The target is a ParB/Sulfiredoxin domain-containing protein from Alphaproteobacteria.

Target sequence: MQTLKIKRYRVPVIGLQKHVDPLKGRLWGCDAITEAEIRTAVAARQFETEAWDSASANLQGPSGRDFHIRRVAHFVESGLPNDKHSIQLDLQRQPDGSEIGVMNGNHRIAAAIVRGDAHVEALLYVWDRVDISRLLPGAVET

Starting antibody Fv, with its heavy chain (HC) and light chain (LC) each numbered sequentially: VH: EVQLQQSGAELVKPGASVKLSCTASGFTITDYYIHWVKQRPEQGLEWIGRIDPEYGSTKYDPKFQGKATITADTSSNSAYLQLSSLTSEDTAVYYCSREDIPPGLAYWGQGTLVTVSA VL: DIQMTQSPSSLSASLGGKVTITCKASQDIRHFVAWYQHKPGKGPRLLIHYVLVLAPGIPSRFSGSGSGRDYSFSISNLEPEDIATYYCLQRYSGNTFGGGTKLEIK

Folding the sequences together gives this model.
Amino acid sequence: MQTLKIKRYRVPVIGLQKHVDPLKGRLWGCDAITEAEIRTAVAARQFETEAWDSASANLQGPSGRDFHIRRVAHFVESGLPNDKHSIQLDLQRQPDGSEIGVMNGNHRIAAAIVRGDAHVEALLYVWDRVDISRLLPGAVET
Amino acid sequence: EVQLQQSGAELVKPGASVKLSCTASGFTITDYYIHWVKQRPEQGLEWIGRIDPEYGSTKYDPKFQGKATITADTSSNSAYLQLSSLTSEDTAVYYCSREDIPPGLAYWGQGTLVTVSA
Amino acid sequence: DIQMTQSPSSLSASLGGKVTITCKASQDIRHFVAWYQHKPGKGPRLLIHYVLVLAPGIPSRFSGSGSGRDYSFSISNLEPEDIATYYCLQRYSGNTFGGGTKLEIK
């Protein structure tokens, strides 16, 4: 019988970035987004406060790129809140071959990268026999 | 203790509108998403939509676009559901719920019965 | 729109027994499924989320499993307080409840 535990961790951004880098655009079906574009949106106060819904056709592919820039800019400006906007990571192999799935928090991870944060707080969904220290070296349960 | 207190039962005529309230205690509404769910006795539960009270942004199930309007008032720590152009199909119990991460929709109000009668 | 097809619509079982309820999604929902208990006059009660994770205070006789489009929920060692209607909920894209299963204990 498979088991799953949910635990809160502080996760090094550098380590997480090796598994998940939303700024490359692949997840969103768009061209890579640069830190400069995010910082320009912050300076122009172009923020998106509405949560992304992957089922929305107008947010998939190249046409959604500007939304994603503004959404990341929102979190760069506001910071990364813990409750309503918690990052959630599924520690199991994904269909694309990656070893960590982002259940929620792609824009917040992107924002942490742009901000240069050393760590993010995340809820880790830990399946039995998963080796957290191998996947995310330096992650500490909080 | 976390509580969601909903307004009292409504008896309304077809074609009218109604506005239901959901008042939070034990937490600040802007820290959470607030959801609304419709329950008809023979047809089960249906998700209507949700609001982020911090920014006022909403999302709706397509079946409720144009029917339902969700708002919040941070000064009263309350969320609201307005139903327009009422028909007999709108007769139901309406619940509000707070979304926690985790585990989801874990805290619920007591429900408000809306009866649409000619 | 993601549809959730829940089976069966009603069940009758004996105290101490076990029941299993299923939900099938119209597309892969990537483990984003929860299970609720609903009794008349009360708000729904969250039992299980993310396929198999028990909500706080829920006893281990409640369980869930599944992947992709196919998900199951079981109650073992049935007790009289388990008389209720049970719903699955998908949360992958929007929120869609299954049609519900009315459980009676004979």

All structures and outcomes here are computed predictions, and none has been checked by experiment.

## Mutant 1: HC Asp31Gln and HC Tyr55Ser

After HC Asp31Gln and HC Tyr55Ser, predicted binding deteriorates sharply from the starting design, which serves as the baseline. In that design, HC Tyr55 rests against target Thr49 and His74, while HC Asp31 only grazes target Asp83 and Lys84. The mutant cannot be placed reliably on the target, so its contacts are unknown. Losing the aromatic ring is a plausible cause, but the two edits cannot be separated. Neither is kept.

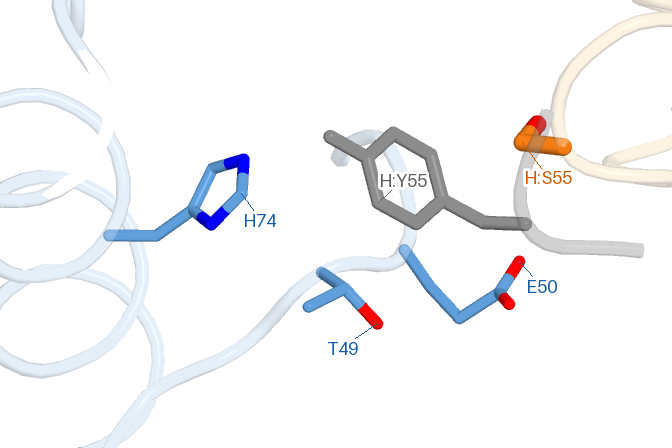
HC Tyr55Ser, with the old side chain in gray, the new one in orange, and target Thr49, Glu50 and His74 in blue. In every panel, a dashed line is a polar contact in that particular model; a bond that most other predictions lack is treated as absent in the text.

## Mutant 2: HC Ile101Val

With HC Ile101Val in place, the binder is predicted to outbind the baseline. This CDR-H3 residue sits against target Gln88 both before and after, so the contacts do not explain the gain. Valine keeps the branched, nonpolar character of isoleucine with one carbon fewer, and may simply fit more easily. This mutant becomes the baseline.

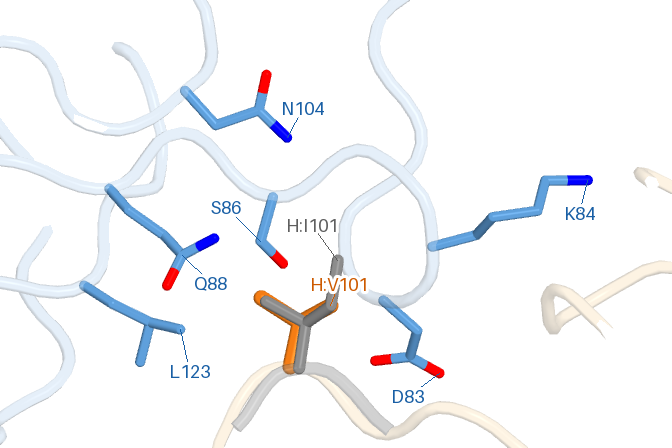
HC Ile101Val among target residues including Lys84, Ser86, Gln88 and Leu123.

## Mutant 3: LC His49Met

LC His49Met leaves predicted affinity diminished versus the baseline. The framework histidine lightly brushes target Ile6, whereas methionine finds no lasting contact.

The surroundings also shift. HC Val101 moves from target Gln88 to Leu123, HC Pro102 leaves target Leu123, and LC Leu52 leaves target Trp127. In return, HC Pro103 reaches target Gln88 and HC Arg50 forms a salt bridge with target Asp53. A peripheral residue may therefore matter by positioning its neighbors. The edit is dropped.

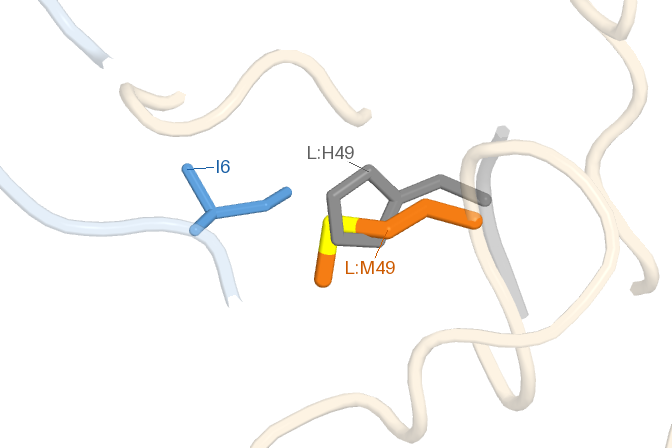
LC His49Met beside target Ile6.

## Mutant 4: HC Ser57Gly and LC Leu52Glu

The modelled consequence of HC Ser57Gly with LC Leu52Glu is greatly weakened binding. Glycine gives up the light touch of HC Ser57 on target Thr49 and Glu50, and may loosen CDR-H2. In CDR-L2, glutamate lies against target Leu4 and Trp127 just as leucine does, but a charge is probably costly there, since it must shed water without finding an opposite charge. HC Asp31 also ends up near the like-charged target Asp83. Either edit could contribute, and the baseline stands.

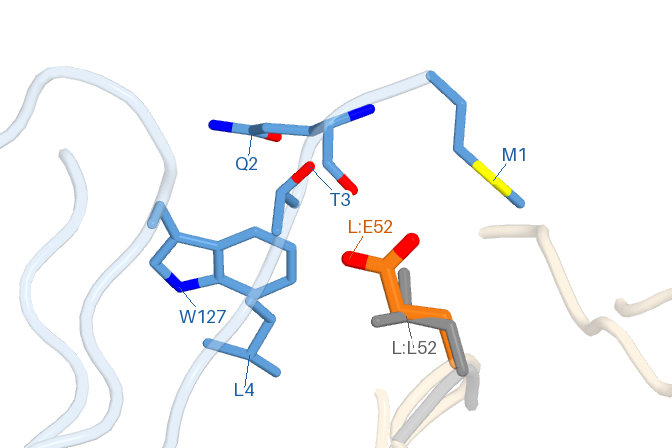
LC Leu52Glu with target Trp127 and residues Met1 through Leu4.

## Mutant 5: HC Thr30Lys

HC Thr30Lys has essentially no effect on predicted binding to the target. This CDR-H1 position hydrogen-bonds to target Lys84 through its backbone, and the bond survives the swap. That probably explains why such a different side chain is tolerated. The baseline keeps threonine.

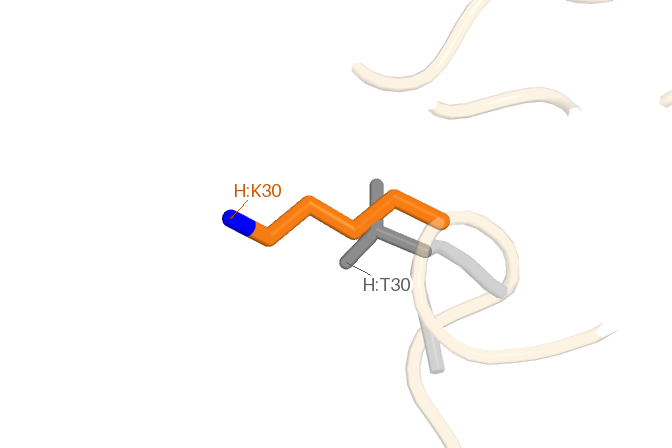
HC Thr30Lys, with no target residue near enough to be drawn.

## Mutant 6: LC His31Tyr and LC Val53Leu

For LC His31Tyr with LC Val53Leu, the computed binding outlook is positive. In CDR-L1, histidine only skims target Gln92, while the larger tyrosine settles against it. In CDR-L2, leucine keeps valine's contacts with target Leu4 and Ile6 and extends to target Tyr125, covering more of a hydrophobic patch on the target's strands. Both edits plausibly improve the fit, though neither is tested alone. Both enter the baseline.

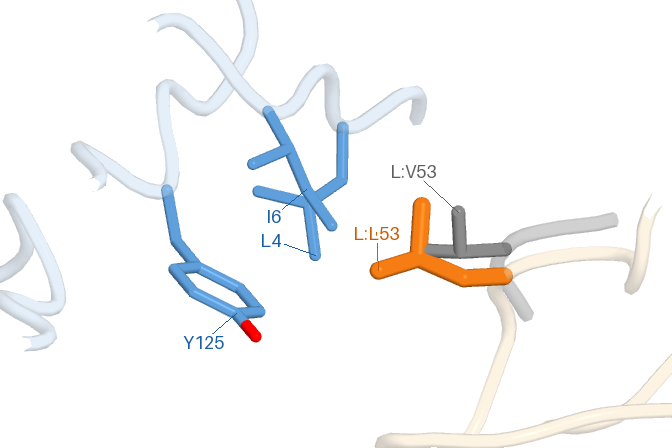
LC Val53Leu with target Leu4, Ile6 and Tyr125.

## Mutant 7: HC Asp31Tyr and LC Tyr50His

Predicted binding deteriorates after HC Asp31Tyr and LC Tyr50His. HC position 31 stays at the fringe, near target Lys84. In CDR-L2, however, LC Tyr50 nestles among target Leu4, Asp90, Met103 and Tyr125 and hydrogen-bonds to that aspartate. The smaller histidine instead meets target Ile6 and Tyr125, hydrogen-bonding to the latter.

LC Tyr31 takes over target Asp90 and Met103, but LC Leu52 loses target Leu4 and LC Leu53 loses target Tyr125. Poorer coverage of the hydrophobic patch is the likely cost. Neither edit is carried forward.

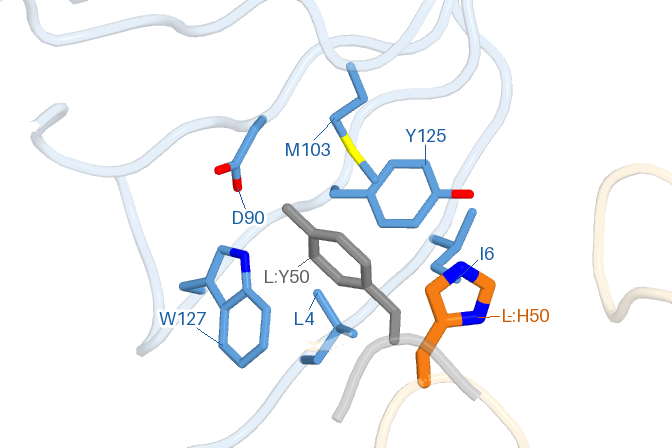
LC Tyr50His among target residues including Leu4, Ile6, Asp90, Met103 and Tyr125.

## Mutant 8: HC Tyr55Gly and LC Leu53Gly

With HC Tyr55Gly and LC Leu53Gly in place, the binder is expected to fall far short of the baseline. HC Gly55 has no side chain to lay against target Thr49 and His74. LC Gly53 retains only a faint touch on target Leu4, where leucine also covers Ile6 and Tyr125. Nearby LC residues pick up new contacts, while HC Val101 loses target Gln88. Stripping packing from two separate areas probably drives the loss, and glycine's flexibility may add to it. Both edits are discarded.

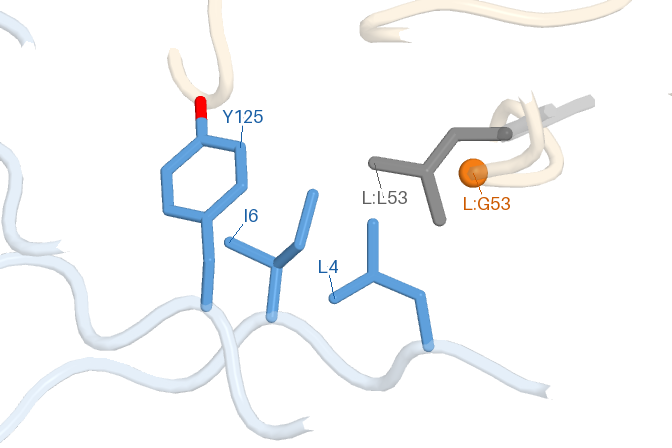
LC Leu53Gly with target Leu4, Ile6 and Tyr125.

## Mutant 9: HC Tyr55Ser and LC Tyr50Asn

HC Tyr55Ser and LC Tyr50Asn leave computed affinity greatly diminished versus the baseline. HC Ser55 no longer engages target Thr49 or His74. LC Asn50 merely skirts target Leu4, Ile6 and Tyr125 and lacks the hydrogen bond to target Asp90, while LC Leu53 slips off target Tyr125. A new hydrogen bond from HC Tyr33 to target His85 does not compensate. Small polar residues seem unable to supply the reach and broad surface of the rings. The baseline is unchanged.

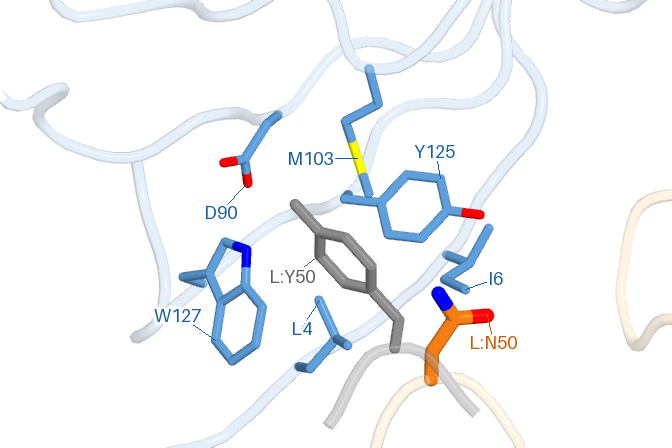
LC Tyr50Asn among target residues including Leu4, Ile6, Asp90 and Tyr125.

## Mutant 10: HC Lys59Asn and LC Tyr50Leu

The predicted consequence of HC Lys59Asn with LC Tyr50Leu is much weaker binding. In CDR-H2, asparagine turns a marginal contact with target Asp53 into a hydrogen bond to its backbone. LC Leu50 still meets target Leu4 and Tyr125 but misses Asp90 and Met103. HC Val101 also parts from target Gln88, and LC Leu53 from target Tyr125. Hydrophobicity alone appears insufficient at LC position 50, although the HC edit may share the blame. Neither is kept.

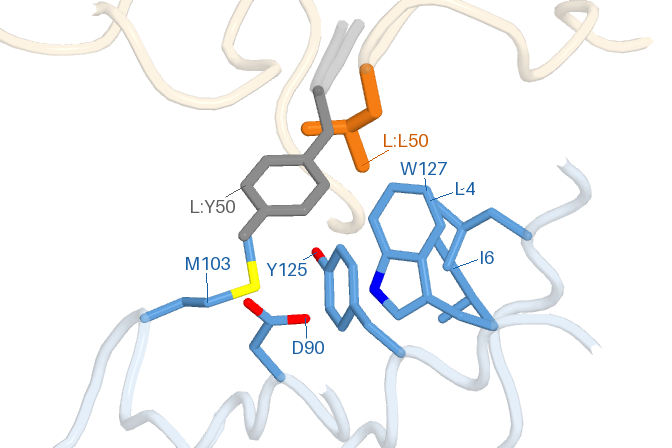
LC Tyr50Leu among target residues including Leu4, Asp90, Met103 and Tyr125.

## Mutant 11: HC Arg50Lys and LC Val33Leu

HC Arg50Lys with LC Val33Leu is modelled as favorable for binding the target. Their own contacts do not say why: HC position 50, in CDR-H2, only grazes target Ala51 with either side chain, and LC position 33, in CDR-L1, has no stable contact in either form.

Elsewhere in CDR-H2, HC Ser57 gains a hydrogen bond to target Thr49, and HC Lys59 gains a salt bridge with target Glu50. The benefit may thus be indirect, arising from how the loop sits. Both edits join the baseline.

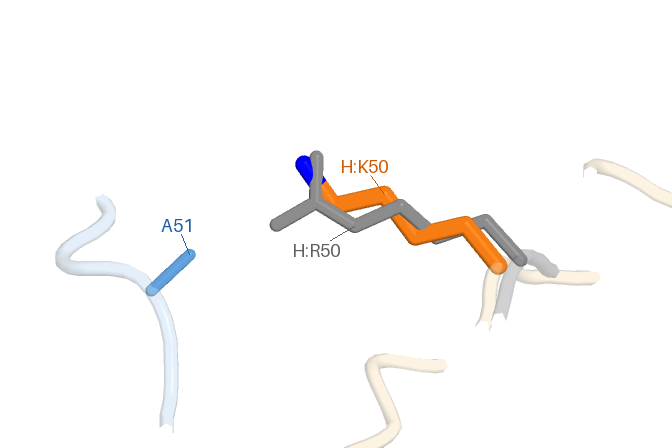
HC Arg50Lys beside target Ala51.

## Mutant 12: HC Val101Ser and LC Tyr31Asn

For HC Val101Ser with LC Tyr31Asn, the predicted binding outlook is negative. Serine exchanges valine's packing against target Lys84 and Gln88 for hydrogen bonds to target Ser86 and Gln88. LC Asn31 hardly reaches target Gln92, whereas tyrosine leans on both Gln92 and Trp127. HC Tyr32 gains target Asp83 and HC Pro102 gains target Leu123, but HC Ser57 loses its packing with target Thr49.

New hydrogen bonds largely replace ones already made with water, which may be why they fail to repay the lost packing. The baseline stays.

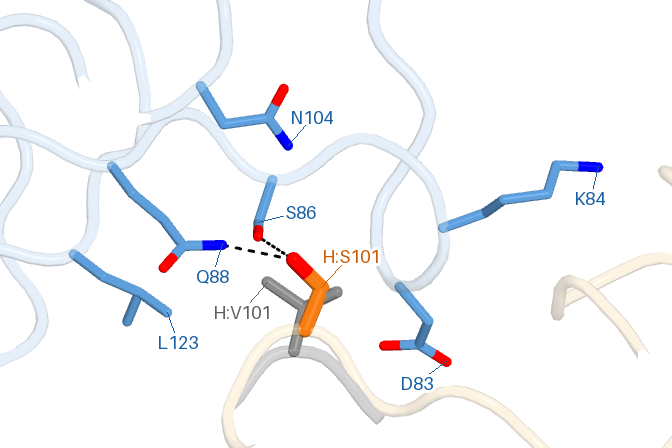
HC Val101Ser among target residues including Lys84, Ser86 and Gln88.

## Mutant 13: HC Tyr32Leu and LC Tyr50Ser

After HC Tyr32Leu and LC Tyr50Ser, modelled binding deteriorates severely. In CDR-H1, leucine trades a slight touch on target Lys84 for packing against target Asp83. LC Ser50 keeps only glancing contact with the hydrophobic patch and loses the bond to target Asp90.

LC Arg30 and LC Tyr31 engage that aspartate instead, yet packing is lost at HC Ser57, HC Val101 and LC Leu53. This suggests that satisfying target Asp90 cannot substitute for the ring itself. Both edits are dropped.

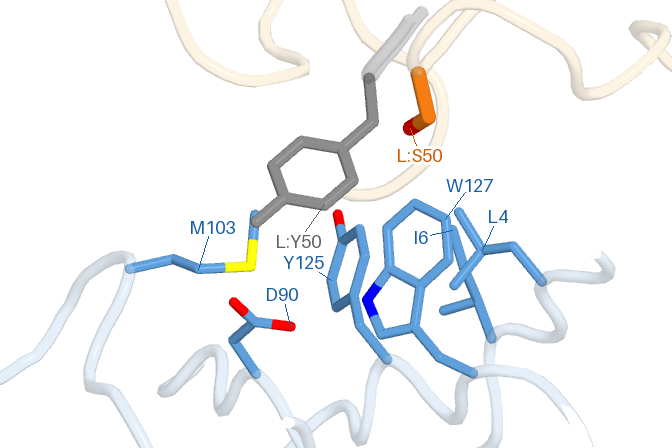
LC Tyr50Ser among target residues including Leu4, Ile6, Asp90 and Tyr125.

## Mutant 14: LC Gly94Ile

With LC Gly94Ile in place, the binder is predicted to roughly match the baseline. This CDR-L3 position goes from brushing target Asp53 to hydrogen-bonding with it through the binder's backbone. The added side chain finds nothing to pack against, which may explain the lack of benefit. Glycine is retained.

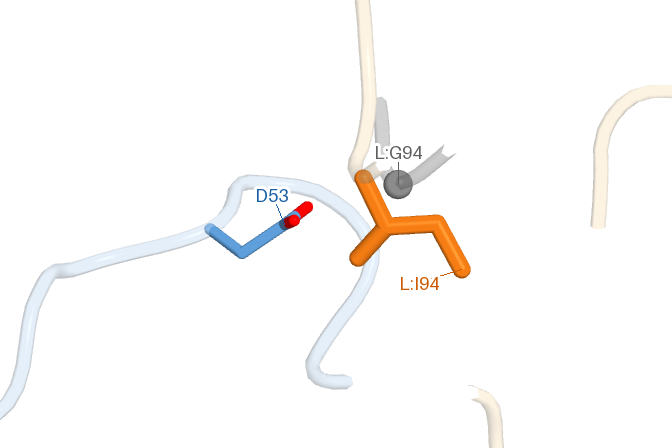
LC Gly94Ile beside target Asp53.

## The resulting design

The best design overall is mutant 11, which carries HC Arg50Lys, HC Ile101Val, LC His31Tyr, LC Val33Leu and LC Val53Leu. It is predicted to bind far better than the starting design, and its interface is modelled with confidence.

Final sequence: VH: EVQLQQSGAELVKPGASVKLSCTASGFTITDYYIHWVKQRPEQGLEWIGKIDPEYGSTKYDPKFQGKATITADTSSNSAYLQLSSLTSEDTAVYYCSREDVPPGLAYWGQGTLVTVSA VL: DIQMTQSPSSLSASLGGKVTITCKASQDIRYFLAWYQHKPGKGPRLLIHYVLLLAPGIPSRFSGSGSGRDYSFSISNLEPEDIATYYCLQRYSGNTFGGGTKLEIK

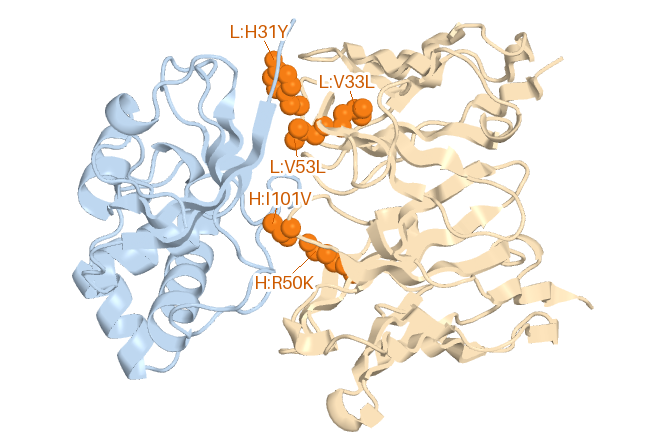
The final complex, with the target in pale blue, the binder in pale orange and the side chains that differ from the start as orange spheres.

## What the predictions favor

The predictions favor a binder that covers the target's hydrophobic patch of Leu4, Ile6, Met103, Tyr125 and Trp127. LC Tyr50 appears central, combining a broad ring with a hydrogen bond to target Asp90. Leucines suit LC positions 52 and 53, supported by LC Phe32 and HC Pro102, while tyrosine at LC position 31 extends the contact to target Gln92.

On the HC side, they favor an aromatic HC Tyr55 against target Thr49 and His74, and a compact, nonpolar HC Val101 against target Gln88. The acidic HC Asp52 and HC Glu54 pair with target Lys84, with HC Tyr33 alongside, although no mutant tests these three. HC Ser57 and HC Lys59 add polar links to target Thr49 and Glu50.

The predictions argue against shrinking LC Tyr50 or HC Tyr55, placing a charge or a glycine on the hydrophobic patch, and trading packing for small polar side chains. These warnings come from paired edits, so each position's share is inferred. Methionine at LC position 49 is disfavored on its own, while the edits tried at HC position 30 and LC position 94, which bond through their backbones, make little predicted difference.